The target is a tail assembly chaperone from Streptosporangiales.

Target sequence: MATLKYDDLVADLEREYQEKGLTFVGKNGKNILLRPINLLNDAETKVVNALLPTVTDEDSDFEKRVDAIDRIMKAAADKKTEWDASVKDLPPTVRVRILEAWLESDPEAGEASDSES

Starting minibinder sequence: SSERETPASISIRIAIQNRPIIGPLAVRLAERPGEEPADLPDKVRLVRNMGRIFSKMSDEEIRELIRRKAARFPGVDPEEIFEYVQAMIRVARQ

The predicted pose of the binder on its target:
Amino acid sequence: MATLKYDDLVADLEREYQEKGLTFVGKNGKNILLRPINLLNDAETKVVNALLPTVTDEDSDFEKRVDAIDRIMKAAADKKTEWDASVKDLPPTVRVRILEAWLESDPEAGEASDSES
Amino acid sequence: SSERETPASISIRIAIQNRPIIGPLAVRLAERPGEEPADLPDKVRLVRNMGRIFSKMSDEEIRELIRRKAARFPGVDPEEIFEYVQAMIRVARQ
């Protein structure tokens, strides 16, 4: 009776990427899509989960925290080589800003009903 | 702040985004010290780290930070986030 098609699921997933992810225009002018955490594959999700504690660790030095951020963002990026090339030339504080922007694109908040007020 | 990223700012955004898992885990760990789930060591470490960051802030500073960071997330209850932050602080103080 009900039919679930792979192609329909992929199309829905790609739409969610665009609606809920963060598009970053990289160094070469190519769009890099930083996908939402809940839409990453298992391997990418493991990387994020393993490194988030480092990002929040006050005992880690700044360079170690930024390296963790870069690796988290690489896991989220749909074009990982373009991501590496782009962050290589960016100051560390700018790379942290990218993480912050990505976290603000959280799909749960983006789906909330608009309230009249 | 737009000038410099702070661990507290990043931690609040992580707490909001992961609240269905991180929040209840923090409450569980606060209520049952020493009963850490063996299958979630990264998340336990994350809760502990964030709790240490938040423990250095007053309740008013925490509420203001939550209010600023949750403004873009109208489906998020700031009081729920505050309760989770308090649980994380309790975990960090164990």
């Amino acid at each position: 009776m009900a039919t679930l098609k792979y192609d329909d699921l992929v199309a829905d997933l790609e739409r969610e990427y665009q609606e809920k992810g963060l598009t970053f225009v990289g160094k070469n002018g190519k769009n890099i899509l930083l996908r939402p955490i809940n839409l990453l594959n298992d391997a990418e999700t493991k990387v994020v989960n393993a490194l988030l504690p480092t990002v929040t660790d006050e005992d880690s030095d700044f360079e170690k925290r930024v390296d963790a951020i870069d690796r988290i963002m690489k896991a989220a990026a749909d074009k990982k080589t373009e991501w590496d090339a782009s962050v290589k030339d960016l100051p560390p504080t700018v790379r942290v800003r990218i993480l912050e922007a990505w976290l603000e694109s959280d799909p749960e908040a983006g789906e909330a009903s608009d309230s009249e007020s | 702040s737009s000038e410099r990223e702070t661990p507290a700012s990043i931690s609040i955004r992580i707490a909001i985004q992961n609240r269905p898992i991180i929040g209840p885990l923090a409450v569980r760990l606060a209520e049952r010290p020493g009963e850490e789930p063996a299958d979630l060591p990264d998340k336990v470490r994350l809760v502990r780290n964030m709790g240490r960051i938040f423990s250095k802030m007053s309740d008013e500073e925490i509420r203001e930070l939550i209010r600023r960071k949750a403004a873009r997330f109208p489906g998020v209850d700031p009081e729920e986030i505050f309760e989770y932050v308090q649980a994380m602080i309790r975990v960090a103080r164990q």

All structures and effects described here come from a structural model, so they are plausible predictions that no experiment has checked.

We begin with D to N at position 42, in the binder's second helix, which is predicted to be neutral. D42 lies against the target's N49 and A50, and the asparagine keeps only the contact with N49. Neither the negative charge nor the contact with A50 seems to matter much, and the parent sequence is unchanged.

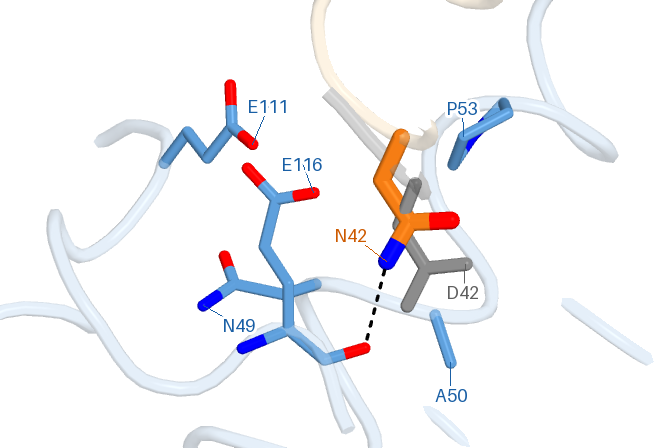
D to N at position 42 near the target's N49, A50 and P53, with the old side chain in gray, the new one in orange and target residues in blue. These views use one predicted model apiece and draw its polar contacts as dashes; the text follows the consensus of the predictions, so the two can differ.

One turn along the same helix, L to A at position 46 is predicted to be strongly deleterious. L46 rests against the target's L52, P53 and T56, a largely nonpolar patch of helix that suits a leucine well. With alanine there, the model cannot place the binder reliably. A methyl group is probably too short to cover this patch, which suggests that L46 anchors the interface. The leucine stays.

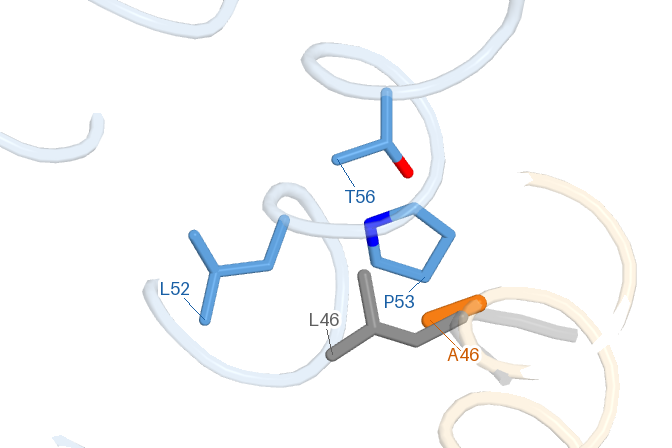
L to A at position 46, overlaid on the parent's pose, with the target's L52, P53 and T56.

In the first helix, S to Y at position 9 makes no real difference to predicted binding. The serine has no consistent contact with the target, whereas the tyrosine reaches E100. An aromatic ring against a charged, flexible side chain apparently adds little, so we keep the serine.

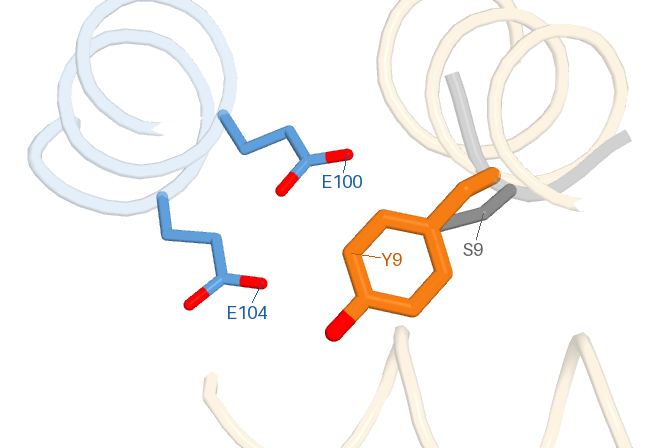
S to Y at position 9, with the target's E100 and E104.

The mutant with R to K at position 13, also in the first helix, is a much better predicted binder. R13 lies across the target's E100, L103 and E104 and forms a salt bridge with E104. Lysine retains that bridge and the contacts with L103 and E104, while the binder's I10 takes over the contact with E100. Since the charge is the same, the gain may come from removing the bulky guanidinium group and letting the helix settle more comfortably against the target. K13 enters the parent sequence.

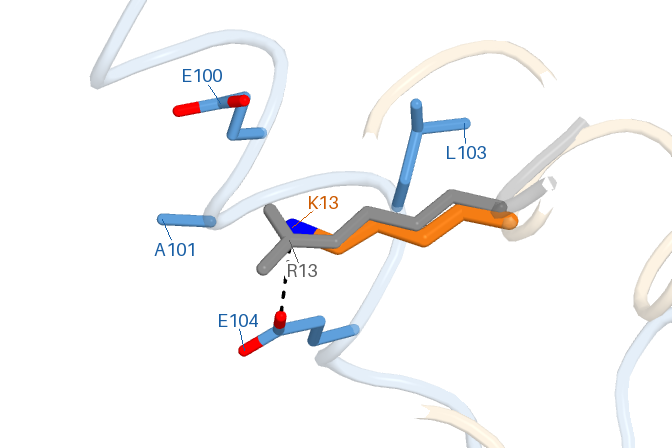
R to K at position 13, with the target's E100, A101, L103 and E104.

Reversing a charge in the third helix, with R to E at position 72, gives a much poorer predicted binder. R72 leans on the target's E104 and forms a salt bridge with it. The mutation replaces that pairing with a carboxylate close to another carboxylate. Repulsion is the likely cause, though this mutant cannot separate it from the loss of the arginine's own contacts. R72 is retained.

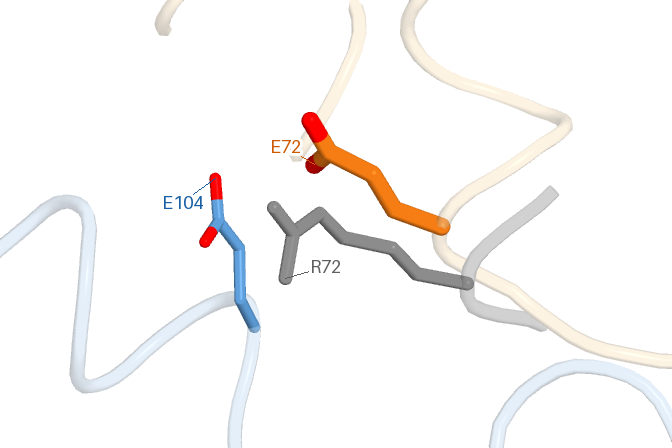
R to E at position 72, with the target's E104.

Back in the second helix, N to E at position 49 is also predicted to be strongly deleterious. The binder's N49 hydrogen bonds to the backbone of the target's P53 and sits against T56 and D57. No dependable binding pose emerges for the mutant, so we can only reason from the parent. Proline's backbone offers a carbonyl, which needs a donor, and a charged glutamate has none. It is also longer and would bring negative charge toward D57. We keep the asparagine.

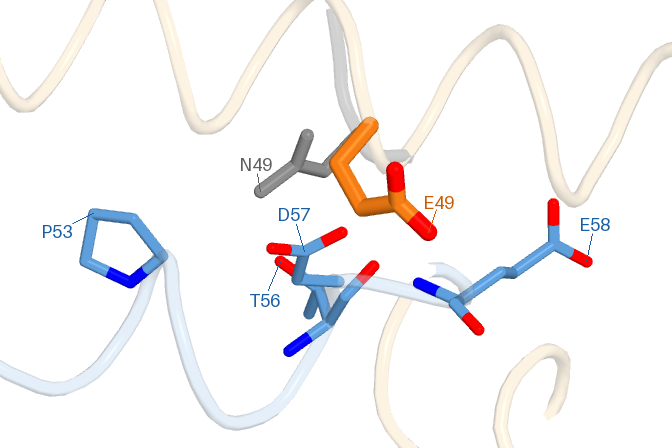
N to E at position 49, overlaid on the parent's pose, with the target's P53, T56, D57 and E58.

Next comes K to L at position 13, which is predicted to be highly beneficial. Leucine gives up the salt bridge to the target's E104 but contacts E100, L103 and E104, while the binder's I14 loses its contact with L103. Although the glutamates make this surface look as if it needs a positive charge, their methylene groups and L103 offer a nonpolar seat. Leucine probably fits that seat more snugly than either long basic side chain, without the cost of partly burying a charge. L13 is carried forward.

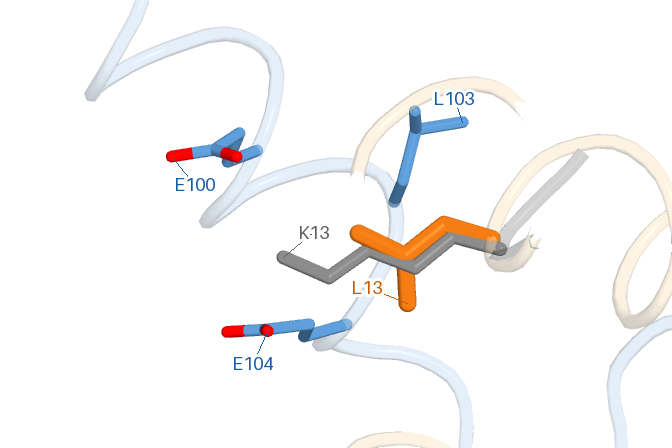
K to L at position 13, with the target's E100, L103 and E104.

With D to E at position 42, predicted binding is essentially unchanged. In the current parent, D42 touches only the target's N49, and the longer glutamate reaches A50 as well. Elsewhere, the binder's F73, in a loop, loses contact with E104. These shifts bring no net benefit, and the aspartate remains.

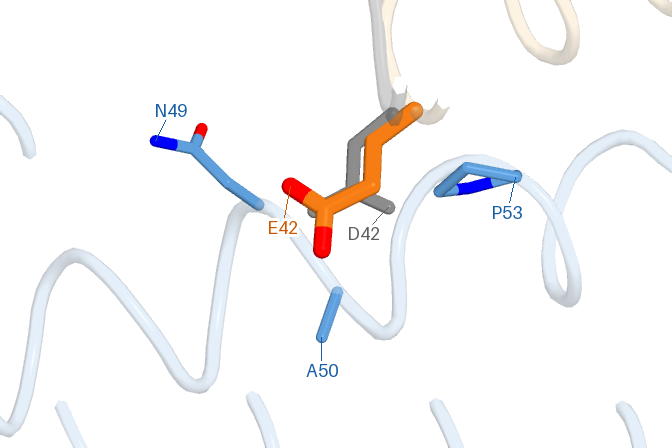
D to E at position 42, with the target's N49, A50 and P53.

Further along the first helix, Q to Y at position 17 is predicted to be neutral. Q17 hydrogen bonds to the backbone of the target's L103 and touches L103 and A109. Tyrosine keeps both of those neighbors, adds I37 and makes its hydrogen bond to the I37 backbone instead. Trading one backbone partner for another seems to be an even exchange, so Q17 stays.

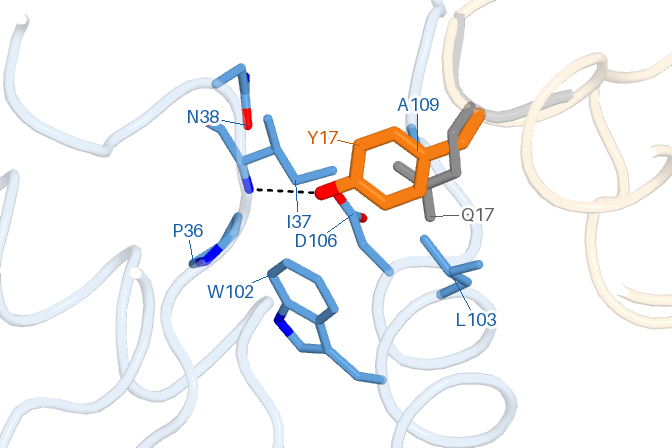
Q to Y at position 17, with target residues including I37, N38, L103 and A109.

In the same helix, I to F at position 10 yields a far poorer predicted binder. I10 sits against the target's L99 and E100, and phenylalanine extends that footprint to V55, V96 and L103. However, the binder's R19 loses its hydrogen bond to the backbone of A109. The ring may be too large for the space, shifting the helix enough to be felt further along it. Touching more of the target does not guarantee a better fit, and we keep I10.

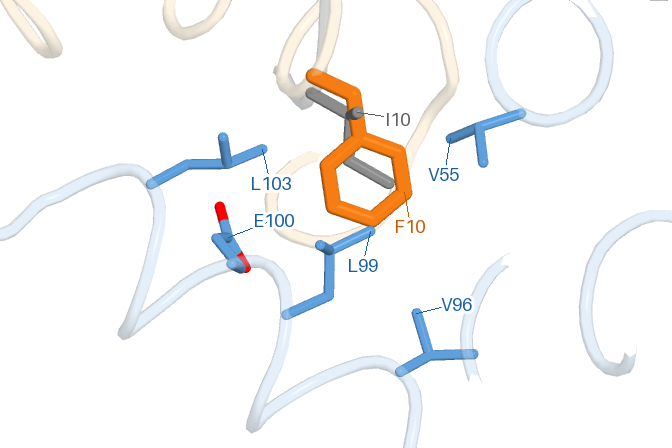
I to F at position 10, with the target's V55, V96, L99, E100 and L103.

The effect of M to Q at position 50, in the second helix, is predicted to be neutral. Both side chains rest on the target's T56, so a polar residue of similar length appears to serve as well as methionine. The binder's R72 loses its salt bridge to E104 and F73 loses contact with the same glutamate, without an evident net penalty. The parent keeps M50.

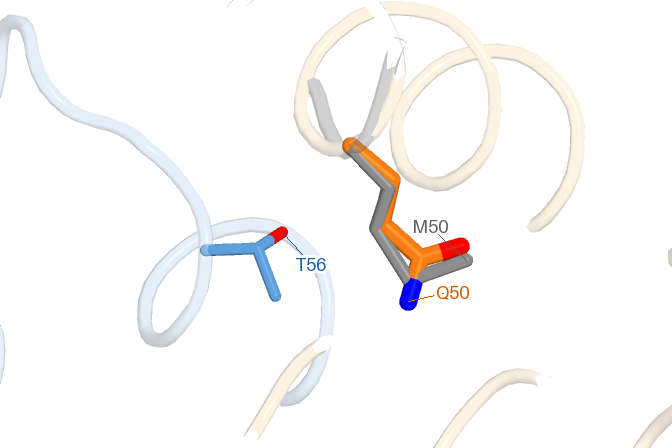
M to Q at position 50, with the target's T56.

Swapping isomers, with L to I at position 13, is predicted to be strongly deleterious. Isoleucine touches the same target residues as leucine, E100, L103 and E104, so the contacts alone do not explain the result. Shape is a reasonable guess: isoleucine branches next to the backbone, which restricts it in a helix and puts its bulk in a different place. Nonpolar character is evidently not enough here, and L13 stays.

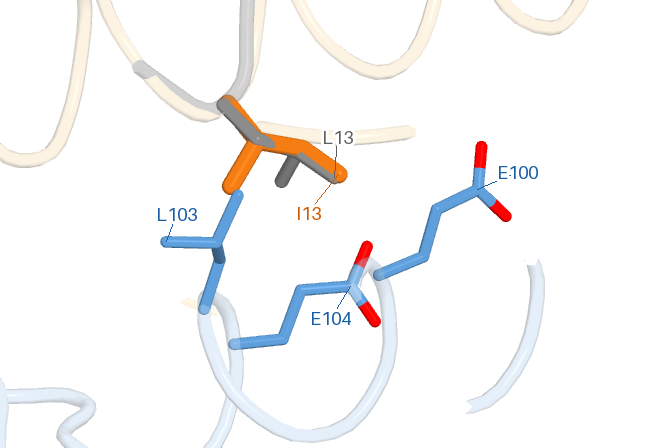
L to I at position 13, with the target's E100, L103 and E104.

The mutant carrying N to Q at position 49 is a much poorer predicted binder. Glutamine still touches the target's P53 and D57, but it loses the hydrogen bond to the P53 backbone and the contact with T56. The amide is the same and no charge is introduced, so the extra methylene probably carries the donor out of position. Together with the glutamate mutant, this suggests that the site needs asparagine's short reach. The binder's N49 is kept.

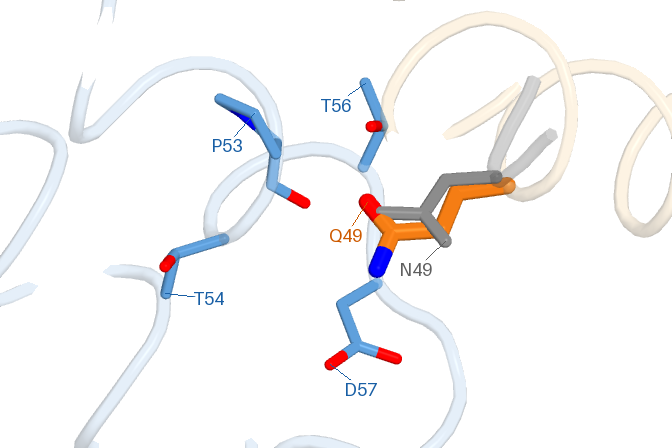
N to Q at position 49, with the target's P53, T54, T56 and D57.

In the first helix, N to L at position 18 is predicted to be beneficial. The asparagine has no stable partner on the target, whereas leucine meets I37 in a target loop. The binder's neighboring Q17 now also touches I37 and hydrogen bonds to N38 through both its backbone and its side chain. The new hydrophobic contact plausibly holds this part of the helix against the loop, and the gain comes despite R72 losing its salt bridge to E104. L18 joins the parent sequence.

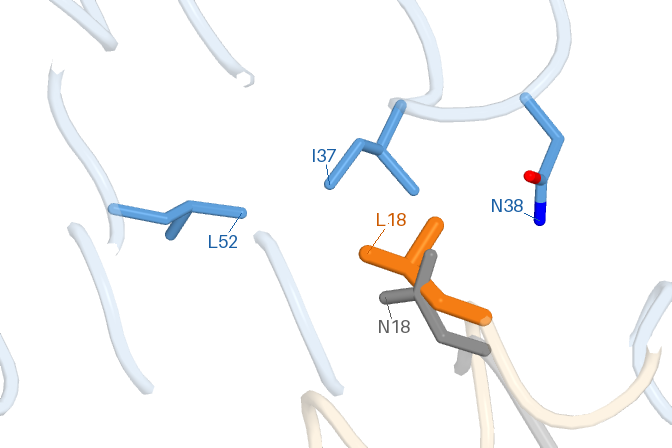
N to L at position 18, with the target's I37, N38 and L52.

Changing K to V at position 69, in the third helix, is predicted to be neutral. K69 forms salt bridges with the target's E100 and E104, while valine makes no lasting contact at all. Such bridges may be worth little when water competes for the charges. With nothing gained, the lysine remains.

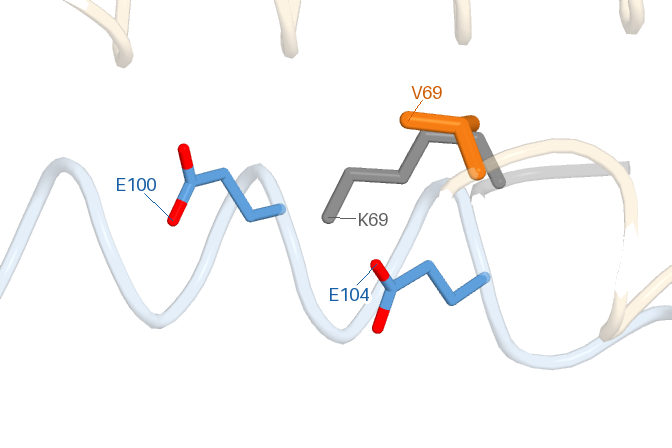
K to V at position 69, with the target's E100 and E104.

For R to Q at position 19, in the first helix, the prediction is again neutral. R19 hydrogen bonds to the backbone of the target's A109, and the shorter glutamine only grazes G110. That bond seems dispensable, so its loss in the F10 mutant was more likely a symptom of poor fit than the cause. R19 stays in the parent.

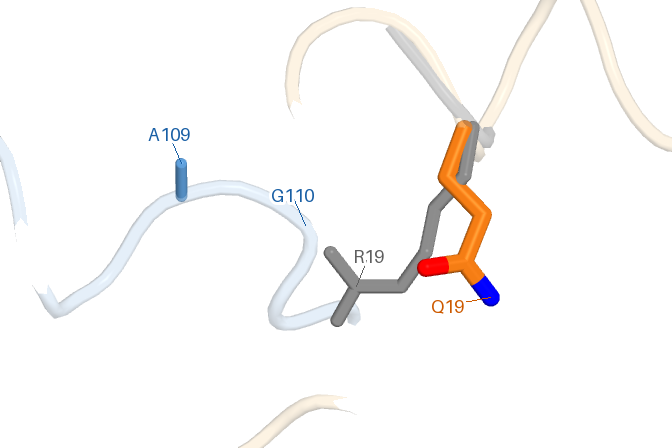
R to Q at position 19, with the target's A109 and G110.

Near the start of that helix, T to Q at position 6 gives neither a better nor a poorer predicted binder. Threonine only brushes the target's V96, and glutamine makes fuller contact with it. Meanwhile, the binder's R72 loses a hydrogen bond that it makes to the E104 backbone in the current parent. There is no net gain, and T6 is retained.

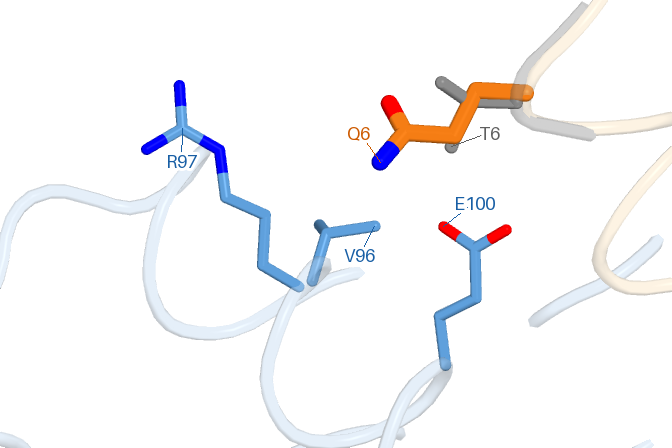
T to Q at position 6, with the target's V96, R97 and E100.

Introducing a large ring, with D to W at position 42, is predicted to be neutral. Like the aspartate, tryptophan contacts only the target's N49. Its extra bulk finds no new partner, which suggests that this position lies at an open edge of the interface. The parent keeps D42.

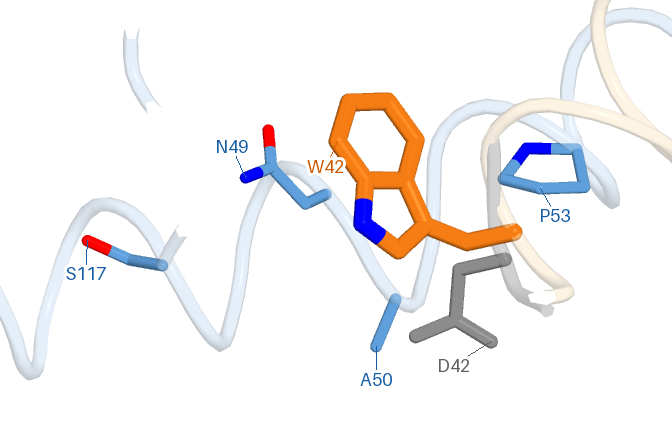
D to W at position 42, with the target's N49, A50 and P53.

Tried again, now in the parent containing L18, D to E at position 42 leaves predicted binding about where it was. Glutamate once more adds the target's A50 to the contact with N49, and this time the binder's R72 loses its hydrogen bond to the E104 backbone. Position 42 appears indifferent to the changes in size and charge tried there, and the mutation is not adopted.

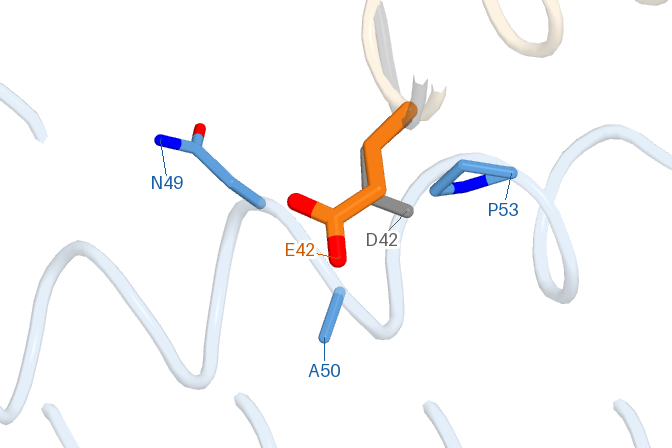
D to E at position 42 in the L18 parent, with the target's N49, A50 and P53.

The best design overall carries R to L at position 13, reached by way of K, and N to L at position 18. It is a much better predicted binder than the starting sequence, and its interface is modelled with confidence.

Final sequence: SSERETPASISILIAIQLRPIIGPLAVRLAERPGEEPADLPDKVRLVRNMGRIFSKMSDEEIRELIRRKAARFPGVDPEEIFEYVQAMIRVARQ

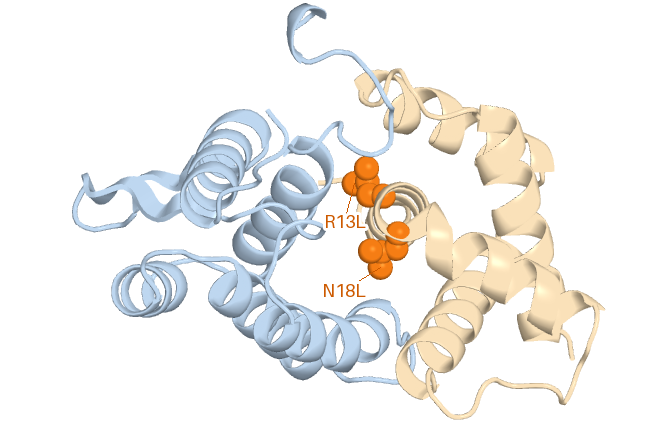
The final complex, with the target in pale blue, the binder in pale orange and the side chains that differ from the start as orange spheres.

For this target, the predictions favor well-fitted nonpolar side chains and a precisely placed amide. On the binder's second helix, they favor leucine at position 46, covering the target's L52, P53 and T56, and asparagine at position 49, bonding to the P53 backbone. On the first helix, they favor isoleucine at position 10 against L99, leucine at position 13 across E100, L103 and E104, and leucine at position 18 against I37, with the binder's Q17 bonding to N38 beside it. Arginine suits position 72, next to the target's E104, although its salt bridge appears dispensable.

The predictions argue against shrinking position 46 to alanine, lengthening position 49, or placing phenylalanine at 10, isoleucine at 13 or an acid at 72. Binder positions 6, 9, 17, 19, 42, 50 and 69 tolerate the substitutions tried but gain nothing from them. Although much of this target surface is acidic, shape at the key positions appears to count for more than salt bridges or a wider footprint.